Scientist: What is the target, and where is its site?

Colleague: It is a bacterial PIN domain nuclease. The site spans helices and neighbouring loops, mixing hydrophobic and charged side chains.

Scientist: The target sequence is: MGEVRYLLDTHTFLWWAFDSPELSKRARSLIADRGNQIFVSSASGWEICTKFRLGRLPDARLLVQDLAGWIQKAGLSELKIGLEHAQRAGLFEQPHRDPFDRMIAAQSLVEGMPVIGKDEALAAFGVRLVW

The starting antibody Fv is: VH: EVQLVQSGAEVKKPGASVKVSCEASGYTFTLYELNWVRQATGQGPEWMGWMFPKNSLTGYAQKFQGRVTLTGDTSISTAYMELSSLRSEDTAVYYCARVEPSIKQLIYKHLGLWGRGTLVTVSS VL: DIVMTQSPSILSASVGDRVTITCRASQTIKDRLAWYQQKPAEAPKLLIYKADKLQSGVPSRFSGSGSGTEFTLTISSLQPDDFGIYYCQQSMSTEINFGQGTKVEIK

How should I read the comparisons?

Colleague: Every structure and every change in binding is a computed estimate, not a measurement. Each trial is compared with the template, the best design so far. Numbering is sequential along each chain. Antibody residues carry VH or VL, and unprefixed residues are the target's.

Scientist: Is VH P101D+S102E+K104R+K109I a gain, a loss or neutral for binding?

Colleague: A predicted loss, so the template stays. VH R104 adds a salt bridge to D19, VH I109 contacts L62 where lysine met R61, and VL T94 loses its backbone hydrogen bond to R61. Both new acids lie near W70, VH D101 directly against it. Charge beside that ring may be costly, but this trial cannot separate the four mutations.

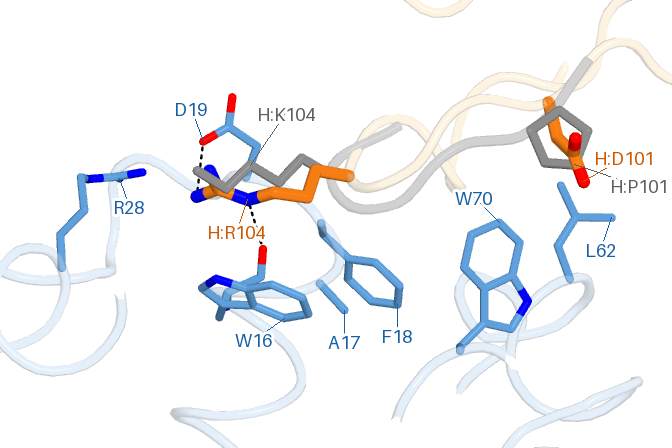
VH K104R and VH P101D near target D19, R28 and W70, with old side chains gray, new ones orange and target residues blue. The close-ups each come from a single predicted structure, whose polar contacts are dashed; the text counts only contacts that most of the models share.

Scientist: Will the target be bound less tightly after VH F52Y + VL T94I?

Colleague: Yes, less tightly, by prediction. VH Y52 keeps the ring's contacts with Q65 and D66 and adds a hydrogen bond to D66. VL I94 retains the backbone hydrogen bond to R61. These contacts don't explain the loss.

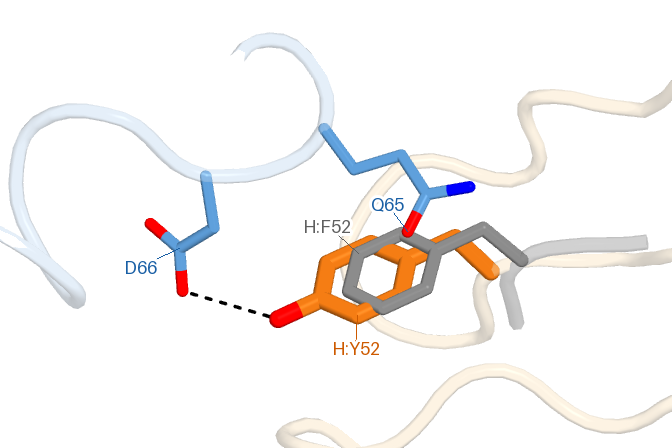
VH F52Y beside target Q65 and D66.

Scientist: What is the net effect of VH F52T+L106H?

Colleague: A large net loss in predicted binding, with no reliable placement of the antibody. In the template, VH F52 rests against Q65 and D66, while VH L106 nestles among F18, L63 and W70. Polar histidine probably suits that greasy patch poorly, though losing the phenyl ring may also matter.

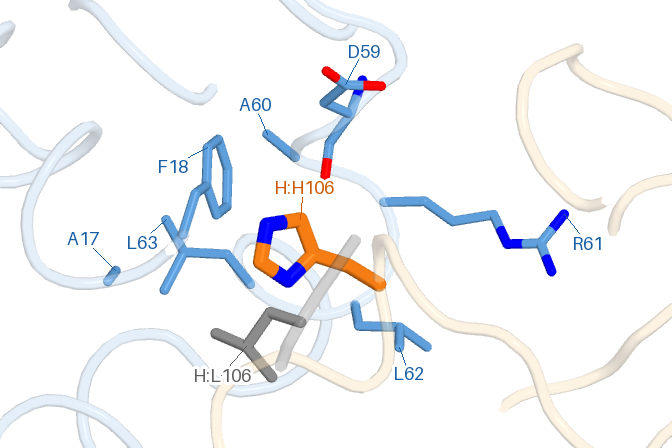
VH L106H laid onto the template's pose, near target F18, L62 and L63.

Scientist: Which way does VH K104R+K109I shift affinity?

Colleague: Upward, by prediction, and this becomes the template. Both sit in CDR-H3. Like the lysine, VH R104 lies against W16 and D19, but it adds a salt bridge to D19 and a hydrogen bond to W16's backbone, despite the positive R28 nearby. VH I109 adds contact with L62 and removes a positive charge beside R61. VH N35 gains a hydrogen bond to R61 as VL T94 loses one. Either mutation could drive the gain, and the earlier loss now points to VH P101D, VH S102E or both.

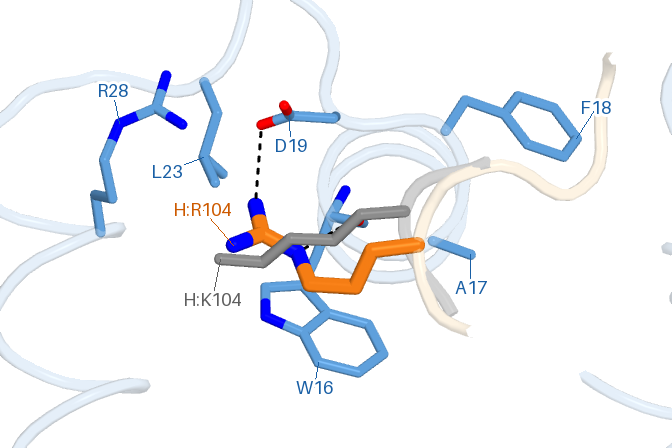
VH K104R among target W16, D19 and R28.

Scientist: How would you label VH F52L+K54F+R104N+Y108F: gain, loss or neutral?

Colleague: A large predicted loss, leaving the pose uncertain. Asparagine cannot reproduce VH R104's salt bridge to D19, and leucine replaces the ring against Q65. VH K54 and VH Y108 only graze D66 and L62 in the template. No single mutation can be blamed.

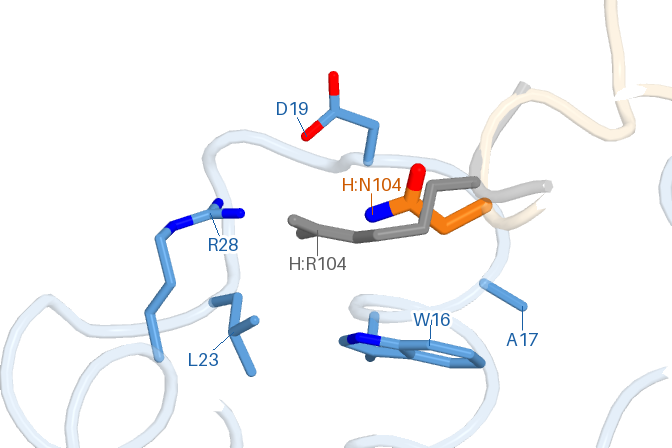
VH R104N near target W16, D19 and R28.

Scientist: Does VH S102E+I103F loosen the hold on the target?

Colleague: No, the modelled hold tightens, and both mutations join the template. Where VH I103 meets only W70, phenylalanine reaches W16, A17, W70 and A74, plausibly filling a hydrophobic hollow. VH Q105 also gains a backbone hydrogen bond with A17. VH E102, like the serine, only brushes W70, so the contacts point to the ring without isolating it.

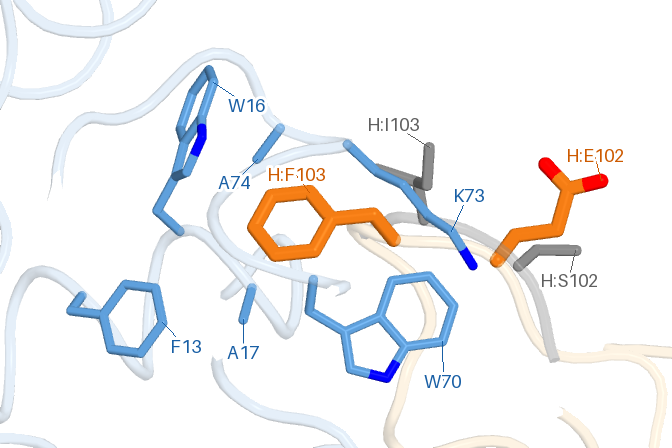
VH I103F and VH S102E near target W16, A17, W70 and A74.

Scientist: On balance, what does VH F52I+P101N do?

Colleague: It brings a large computed loss in binding. The new residues still touch Q65 and W70 respectively, but the hydrogen bonds from VH N35 to R61 and VH Q105 to A17 disappear. Asparagine may be too polar for W70, or branched isoleucine may fit CDR-H2 poorly.

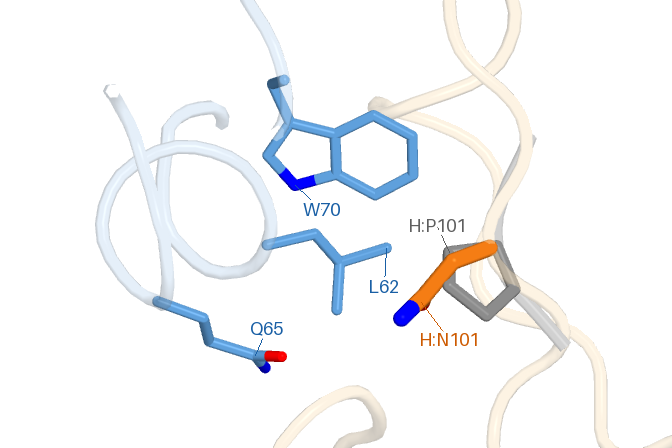
VH P101N beside target L62, Q65 and W70.

Scientist: Predict the direction of affinity for VH F52I+P101L.

Colleague: Downward; affinity is expected to drop sharply. VH L101 keeps proline's contact with W70 and adds L62, and VH I52 still meets Q65, yet the same two hydrogen bonds vanish. Polarity alone therefore cannot explain both losses. The shared VH F52I is a suspect, though both variants also remove the proline.

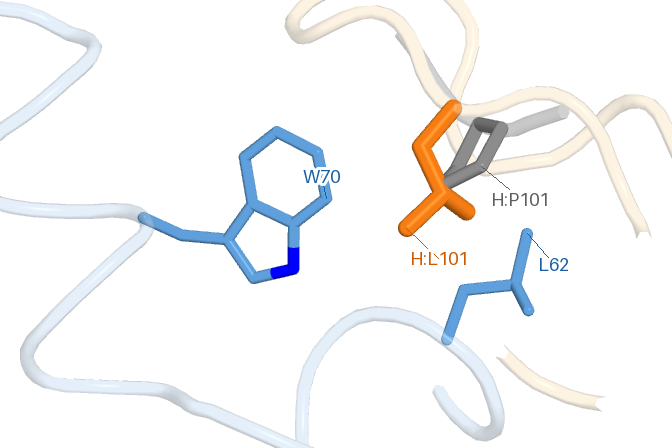
VH P101L beside target L62 and W70.

Scientist: Gain, loss or neutral for VH R104A+I107S?

Colleague: A large predicted loss. VH A104 only skims W16 through D19, giving up arginine's salt bridge and hydrogen bonds, and VH Q105 loses its bond to A17. VH S107 still meets F18 and D59, but offers less hydrophobic surface than isoleucine. Both changes plausibly weaken CDR-H3's grip.

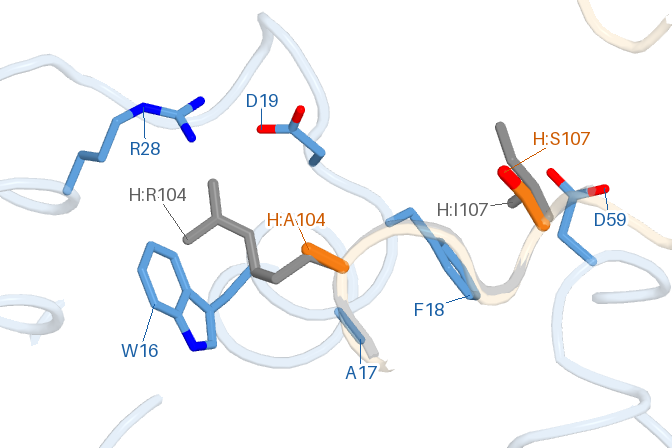
VH R104A and VH I107S near target W16, F18, D19 and D59.

Scientist: Is the target held less tightly with VH P101I+F103L+Q105R+I107A?

Colleague: Yes, in the prediction. VH L103 loses the ring's contact with A17, and VH A107 presents a smaller side chain to F18 and D59. VH I101 still meets W70, and VH R105 keeps the backbone bond to A17. Elsewhere, VH L106 loses L63. Thinner hydrophobic packing is a plausible cause.

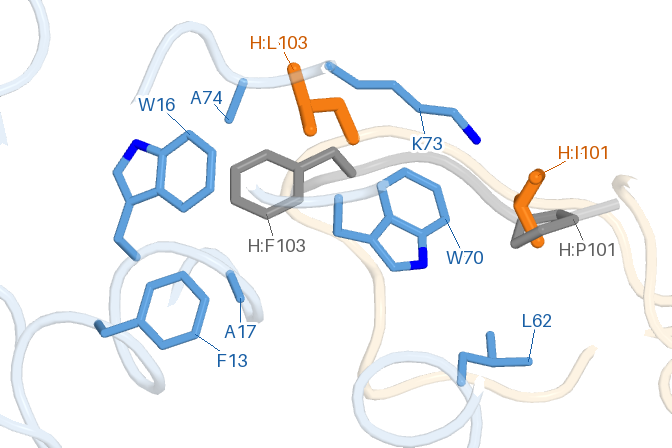
VH F103L and VH P101I near target W16, A17, W70 and A74.

Scientist: What is the net result of VH E33R+L106Q?

Colleague: A large loss in predicted binding, without a dependable pose. In the template, VH E33 in CDR-H1 forms a salt bridge with R61, so arginine would set like charges together. Glutamine would put a polar amide where VH L106 meets F18, L62, L63 and W70. Either could be damaging.

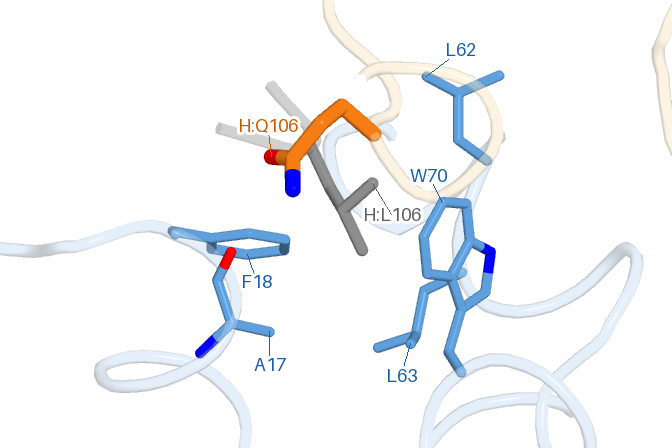
VH L106Q laid onto the template's pose, among target F18, L62, L63 and W70.

Scientist: Where does affinity move with VH W50E+R104V?

Colleague: Steeply downward, by prediction, and no trustworthy pose emerges. VH W50 normally lies against R61; glutamate could complement that charge but sacrifices the broad ring. Valine cannot bridge to D19. This is another large loss involving VH R104, again alongside a change elsewhere.

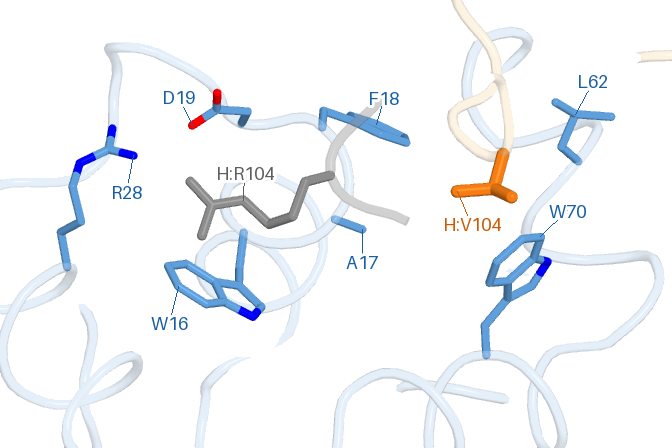
VH R104V laid onto the template's pose, near target W16, D19 and R28.

Scientist: Would you call VH L31V+F52L a gain, a loss or neutral?

Colleague: A computed loss. VH V31 hardly reaches D66, just like the leucine, and VH L52 keeps the contact with Q65. VH L106 loses L62, but otherwise the contacts offer little explanation.

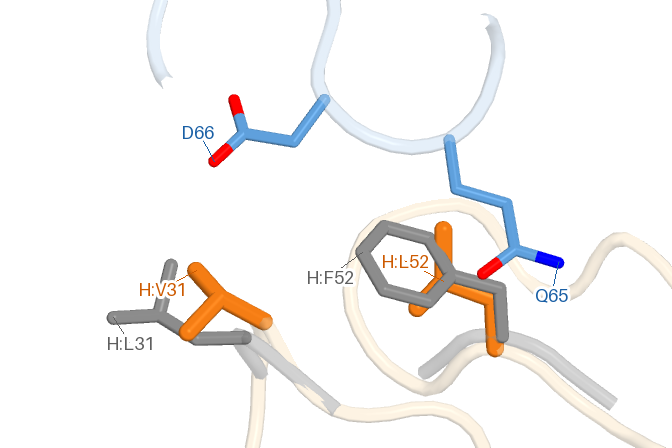
VH F52L and VH L31V beside target Q65 and D66.

Scientist: Will binding be weaker after VH L31F+F52H+P53L+P101A?

Colleague: No, it is predicted to be stronger, and this becomes the template. Where leucine only grazed D66, VH F31 lies against D66, G69, W70 and K73. VH H52 keeps Q65, adds R61 and V64, and hydrogen-bonds to R61's backbone. VH A101 retains W70.

VH P53 had no steady contact, but the backbone of VH L53 bonds to Q65, as do those of VH T30 and VH Y32. Meanwhile, hydrogen bonds from VH E33 to Q65 and VH N35 to R61 are lost. Removing prolines may let the loops resettle, though the four mutations share the credit.

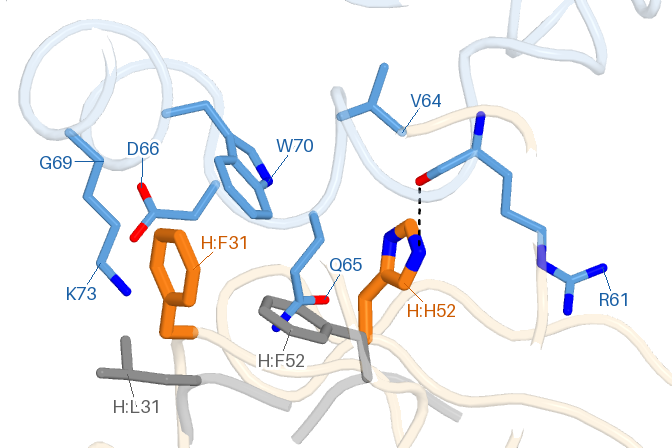
VH F52H and VH L31F near target R61, Q65, D66, W70 and K73.

Scientist: Which design is best overall?

Colleague: That one, predicted to bind far better than the start. It carries VH L31F+F52H+P53L+P101A+S102E+I103F+K104R+K109I, with VL unchanged.

Its sequence is: VH: EVQLVQSGAEVKKPGASVKVSCEASGYTFTFYELNWVRQATGQGPEWMGWMHLKNSLTGYAQKFQGRVTLTGDTSISTAYMELSSLRSEDTAVYYCARVEAEFRQLIYIHLGLWGRGTLVTVSS VL: DIVMTQSPSILSASVGDRVTITCRASQTIKDRLAWYQQKPAEAPKLLIYKADKLQSGVPSRFSGSGSGTEFTLTISSLQPDDFGIYYCQQSMSTEINFGQGTKVEIK

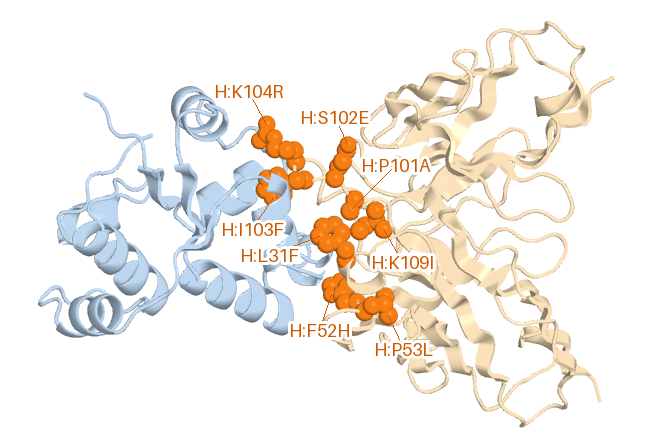
The whole final complex, with the target pale blue, the binder pale orange and side chains that differ from the start as orange spheres.

Scientist: What does this target want from a binder?

Colleague: The predictions favor hydrophobic side chains in CDR-H3: aromatic VH F103 among F13, W16 and W70, with aliphatic VH L106, VH I107 and VH I109 covering F18, L62 and L63. They favor complementary charges around that patch, pairing VH R104 with D19, VH E33 with R61, VH K54 with D66 and VL R32 with D59. They also favor rings at VH F31, VH W50 and VH H52, with nearby backbone groups bonding to Q65.

They disfavor variants that replace VH R104, make VH L106 polar, shrink VH I107, reverse VH E33's charge or leave VH position 52 without a ring, although a ring there is no guarantee. Since the mutations all come in groups, each of these preferences remains an inference.